Shaping a nanobody against a fungal Pop8-like protein

A tryptophan on one of the target's strands marks this binding site, with leucines nearby and charged residues on neighboring loops. The target is a ribonucleases P/MRP subunit Pop8-like domain-containing protein from Agaricomycetidae. All structures and binding effects here are computed, not measured.

Target sequence: MLKSNHHYLHLALQPRVPGALSIRQSIHEALLESFGITGGSIHLDVLWVSDDGSEIVLRVDPQDASNVLAAATVSSSPKMQLIKESPFLPSLLSRDVIF

Starting nanobody: EVQLVESGGGLVQPGRSLTLSCAASGFAVELSLLGWYRQAPGKQRELVAAILDDYGEYADSVKGRFTISRDNAKNSIYLQMNSLRPEDTALYYCARFRGLWIRRIPDVWGQGTQVTVSS

Numbering runs sequentially along each chain, not by an antibody scheme. Each variant makes substitutions in the best nanobody so far, the working design, and is compared with it.

How would tyrosine in place of Leu52 change engagement with the target? It greatly weakens predicted engagement. This CDR2 leucine rests against the target's Trp48 and Leu89, while the variant has no reliable modelled pose. The larger ring may not fit there.

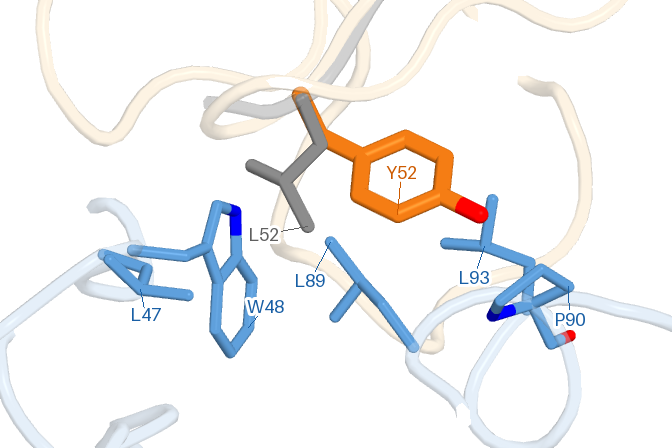
Tyrosine (orange) in place of Leu52 (gray), overlaid on the earlier pose, with target Trp48 and Leu89 in blue. Here and below, any dashes link polar atoms that lie close in one sampled model; the description keeps to bonds found in a majority of the models.

If I introduce tyrosine in place of Leu31, does binding go down? No, predicted binding goes up. This CDR1 position keeps its contact with target Val46 and its backbone hydrogen bond to Val49, and adds packing against Ala20, Trp48 and Val49. Broader nonpolar coverage plausibly outweighs the contacts that binder Leu47 and Glu57 lose with target Phe99. Tyr31 joins the working design.

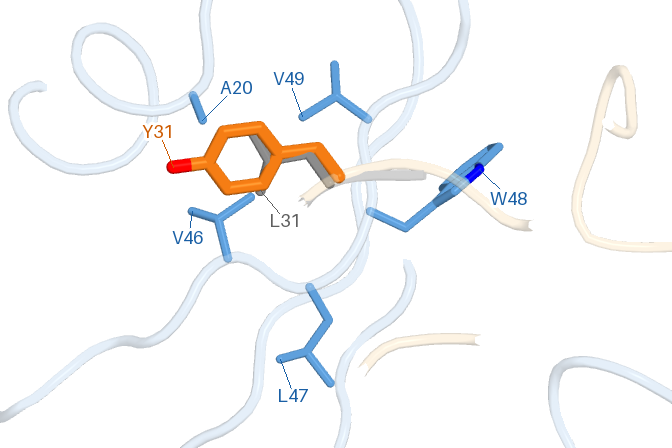
Tyrosine in place of Leu31, with target Ala20, Val46, Trp48 and Val49.

If the binder carried lysine in place of Arg98, would binding get stronger? No, it is predicted to stay about the same. Both positive side chains only graze target Trp48 from CDR3, so little seems to be at stake. Arg98 stays.

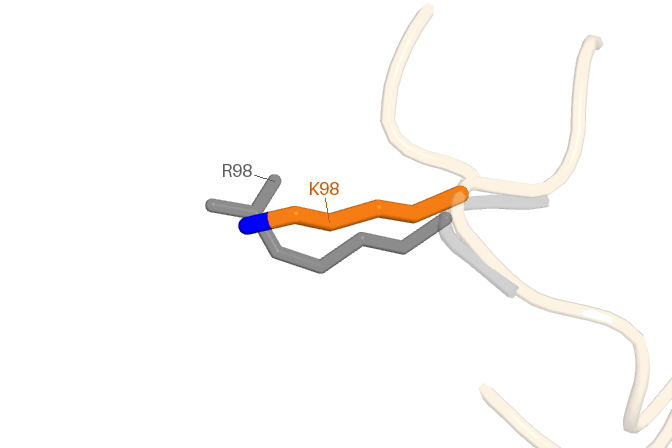
Lysine in place of Arg98, with no target residue close enough to draw.

Is the variant with arginine in place of Trp101 a stronger or weaker binder? Neither, it is modelled about on par. The CDR3 tryptophan lies against target Arg95, whereas arginine only brushes Arg95 and Asp96. The ring's packing apparently adds little, though Trp101 is retained.

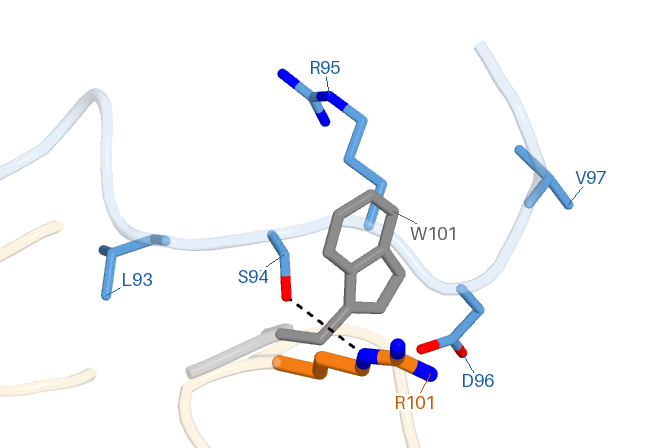
Arginine in place of Trp101, with target Arg95 and Asp96.

Are tryptophans in place of Tyr31 and Leu100, with threonine in place of Arg103, expected to increase affinity? No, a large decrease is expected. In CDR3, Leu100 nestles among target His10, Trp48, Val57 and Leu93, and Arg103 touches target Asp96. The variant cannot be placed with confidence. Crowding at position 100 is plausible, but the three effects cannot be separated.

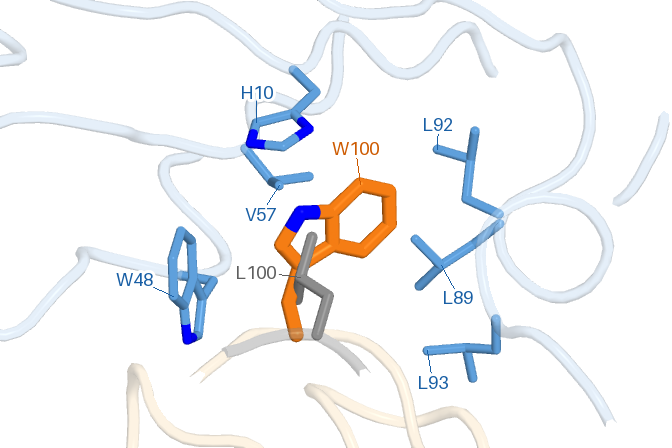
Tryptophan in place of Leu100, with target His10, Trp48, Val57 and Leu93.

How would tryptophan in place of Tyr31, threonine in place of Ser32 and arginine in place of Tyr55 change engagement? They sharply weaken it in the prediction. Ser32 in CDR1 only skims target Leu47 and Trp48, while Tyr55 in CDR2 covers target Pro90 and Leu93, an unlikely home for a charge. No dependable pose emerges. Both Trp31 variants fare badly, but neither tests it alone.

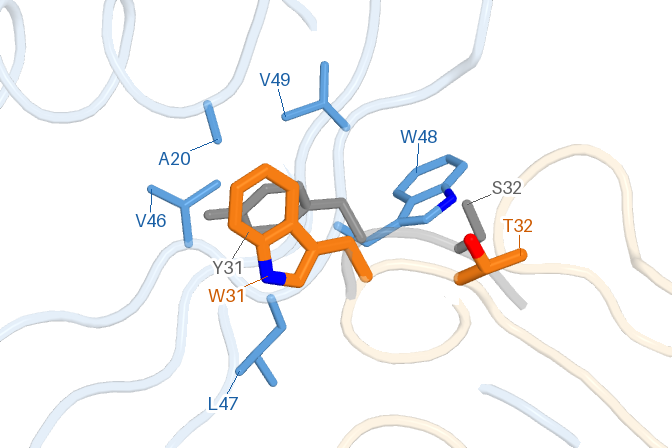
Tryptophan and threonine in place of Tyr31 and Ser32, with target Ala20 and Val46 through Val49.

If I put arginine in place of Tyr31, lysine in place of Leu33 and threonine in place of Arg103, does binding go down? Yes, predicted binding drops steeply. Leu33 in CDR1 leans on target Leu93, so it, like Tyr31, meets nonpolar surface. Burying charges there could be costly, although the variant's uncertain pose leaves the cause open.

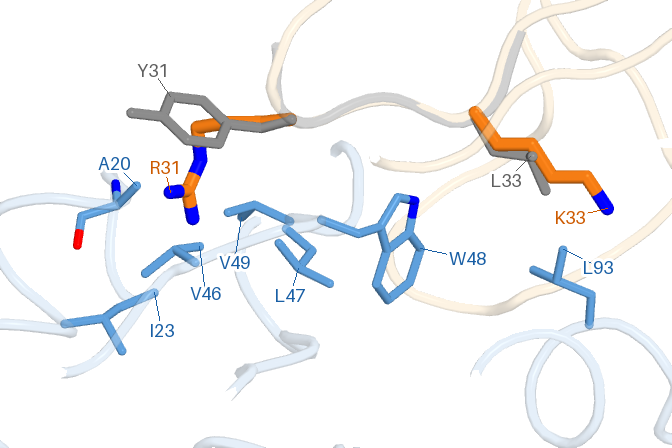
Arginine and lysine in place of Tyr31 and Leu33, overlaid on the earlier pose, with target Val46, Trp48 and Leu93.

If the binder carried asparagine in place of Trp101, would binding get stronger? Yes, it is predicted to strengthen. Packing against target Arg95 gives way to a hydrogen bond with that residue's backbone. A short amide may meet this loop more precisely than tryptophan or arginine can. Asn101 is carried forward.

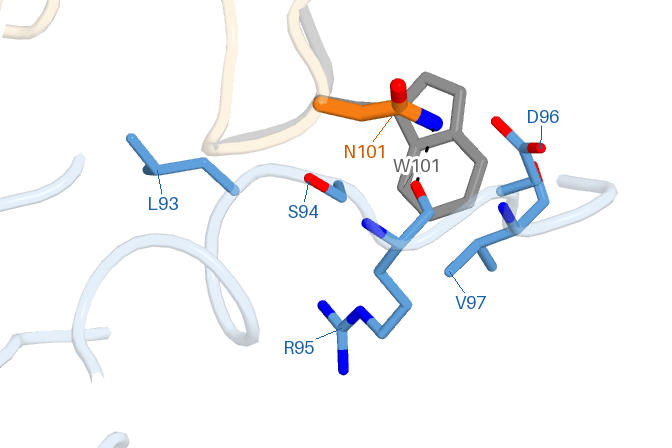
Asparagine in place of Trp101, with target Ser94, Arg95 and Asp96.

Is a variant with asparagine in place of Tyr31, phenylalanine in place of Tyr55 and tyrosine in place of Arg104 stronger or weaker? Far weaker, by prediction, and without a trustworthy pose. Arg104 in CDR3 has no lasting target contact in the working design. Losing Tyr31's ring or Tyr55's hydroxyl could matter, but no substitution is isolated.

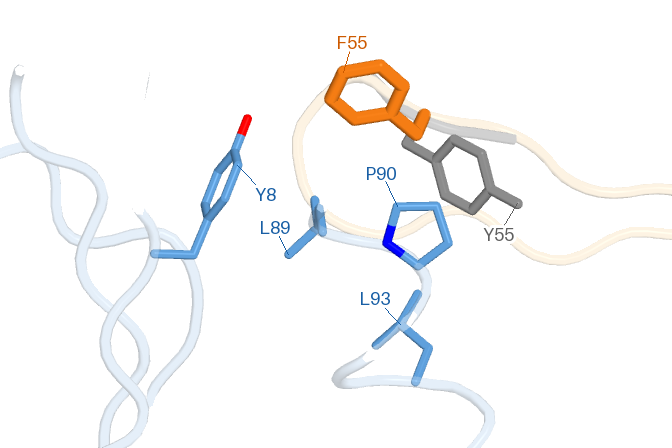
Phenylalanine in place of Tyr55, overlaid on the earlier pose, with target Pro90 and Leu93.

Is isoleucine in place of Asp53 expected to increase affinity? No, a large decrease is expected. Either residue touches target Leu47 from CDR2, but only aspartate forms a salt bridge with target Arg59. That charge pair appears important.

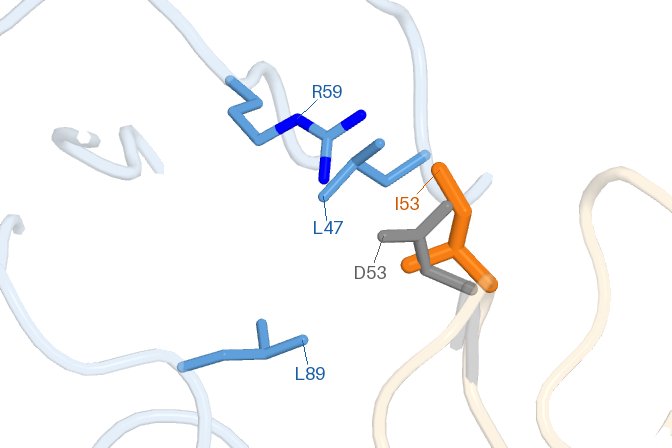
Isoleucine in place of Asp53, with target Leu47, Arg59 and Leu89.

How would leucine in place of Ile102, aspartate in place of Arg103 and glycine in place of Asp107 change engagement? Together these CDR3 substitutions strengthen predicted engagement. Where Ile102 scarcely reaches target Leu93, leucine packs against Leu93 and Arg95 and makes a backbone hydrogen bond with Ser94. Position 103 trades a salt bridge with target Asp96 for one with Arg95, and hydrogen bonds to Asp96's backbone despite their like charges. Gly107 removes a negative charge near target Asp51.

Elsewhere, binder Glu57 gains a salt bridge to target Arg95, and binder Arg98 and Leu100 gain backbone bonds to target Asp51 and Ser94, respectively, while Tyr31 and Leu100 lose some packing. Better backbone and charge pairing may explain the gain. All three substitutions share the credit and enter the working design.

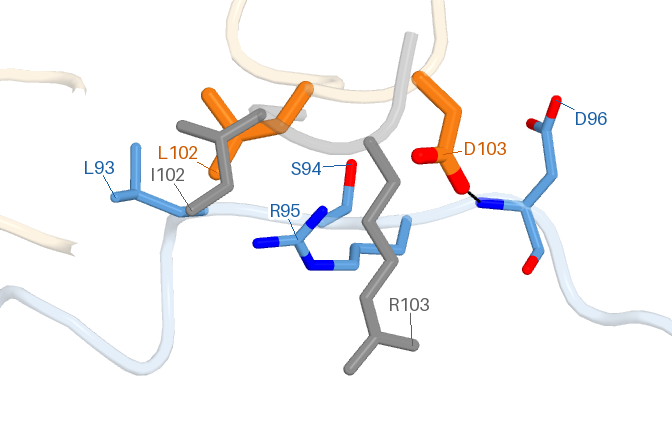
Leucine and aspartate in place of Ile102 and Arg103, with target Leu93 through Asp96.

So if I introduce phenylalanine in place of Leu100, does binding go down? Yes, computed binding drops. The ring reaches target Val57 and Leu89 but leaves His10. Binder positions 100 and 102 lose their backbone bonds to target Ser94, and hydrogen bonds from Arg98 and Asn101 also disappear. The added bulk probably pushes CDR3 out of alignment.

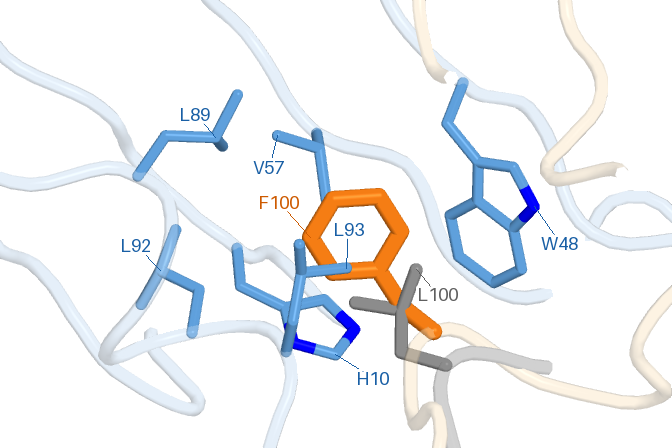
Phenylalanine in place of Leu100, with target His10, Trp48, Val57 and Leu89.

If the binder carried proline in place of Leu102, would binding get stronger? No, it is predicted to weaken greatly. Contact with target Arg95 survives, but the Leu93 packing and Ser94 backbone bond go. Proline has no backbone NH to donate and constrains the loop, either of which could account for this.

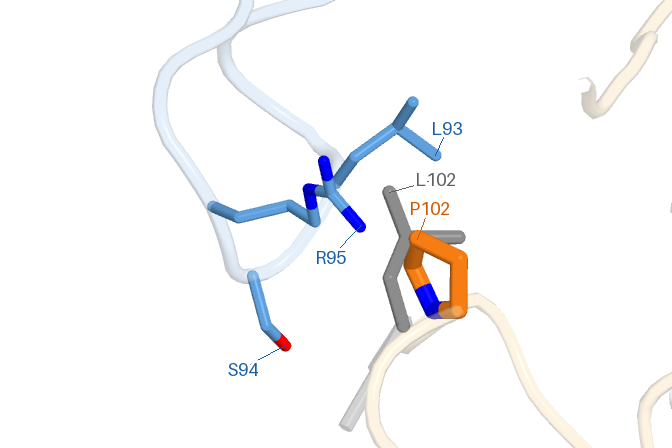
Proline in place of Leu102, with target Leu93, Ser94 and Arg95.

Is the variant with glutamine in place of Arg104 stronger or weaker? Neither, its predicted binding is about level. Arg104 now forms a salt bridge with target Asp96, while glutamine finds no steady partner. This bridge seems dispensable, though the working design keeps it.

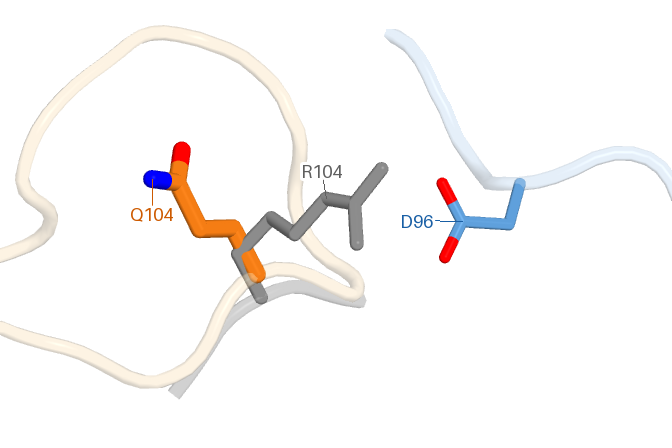
Glutamine in place of Arg104, with target Asp96.

Is leucine in place of Arg98 expected to increase affinity? No, little change is expected. Leucine adds packing against target Asp51 and preserves the backbone bond to it. As with lysine earlier, the side chain's identity seems to matter little, and Arg98 remains.

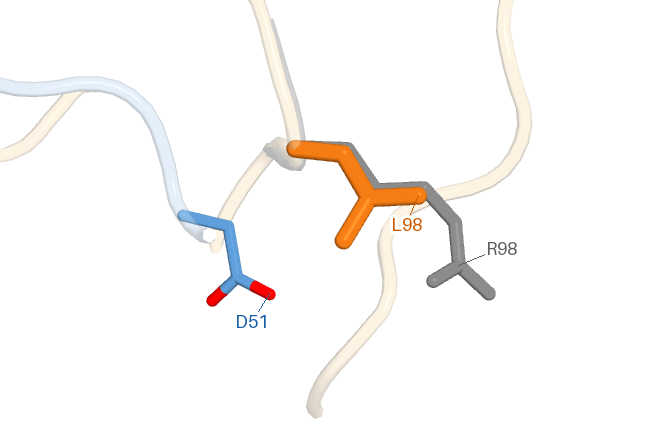
Leucine in place of Arg98, with target Asp51.

How would arginine in place of Phe97, glutamate in place of Arg104 and proline in place of Ile105 change engagement? These CDR3 substitutions weaken modelled engagement. Before and after, position 97 only grazes target Asp51 and position 105 makes no stable contact. Arg104's salt bridge goes, as do Asn101's contacts with target Arg95 and Asp96 and Leu33's with target Leu93. Since glutamine is tolerated at 104, charge repulsion or an altered loop shape seems a likelier cause than the lost bridge alone.

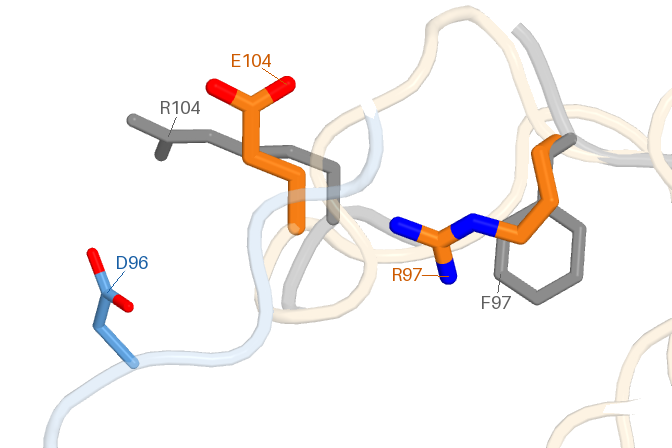
Arginine and glutamate in place of Phe97 and Arg104, with target Asp96.

The best design overall carries Tyr31, Asn101, Leu102, Asp103 and Gly107. It is predicted to bind far better than the starting nanobody, with a confidently modelled interface.

Its sequence: EVQLVESGGGLVQPGRSLTLSCAASGFAVEYSLLGWYRQAPGKQRELVAAILDDYGEYADSVKGRFTISRDNAKNSIYLQMNSLRPEDTALYYCARFRGLNLDRIPGVWGQGTQVTVSS

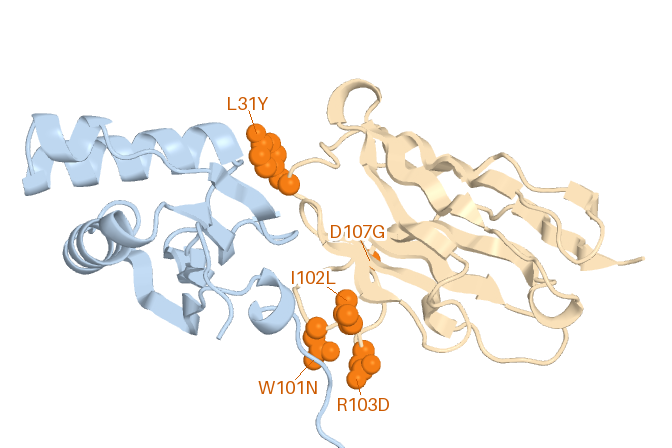
The final complex, with the target pale blue, the binder pale orange and side chains that differ from the start as orange spheres.

What, then, does this target want? On its nonpolar face, the predictions favor binder Tyr31 against target Ala20 and Val46, and leucines at 52 and 100 against target Trp48. Binder Leu33 and Tyr55 cover target Leu93, though neither is tested alone. Position 53 favors an acidic side chain facing target Arg59.

Along the target's Ser94 to Asp96 loop, the predictions favor close hydrogen bonding by CDR3, with a small amide at 101 and the combination of Leu102, Asp103 and Gly107. Binder positions 98 and 104 tolerate some variety. The changes to avoid are aromatic rings at 52 or 100, proline at 102, loss of the charge at 53 and, less certainly, new charges against the nonpolar face.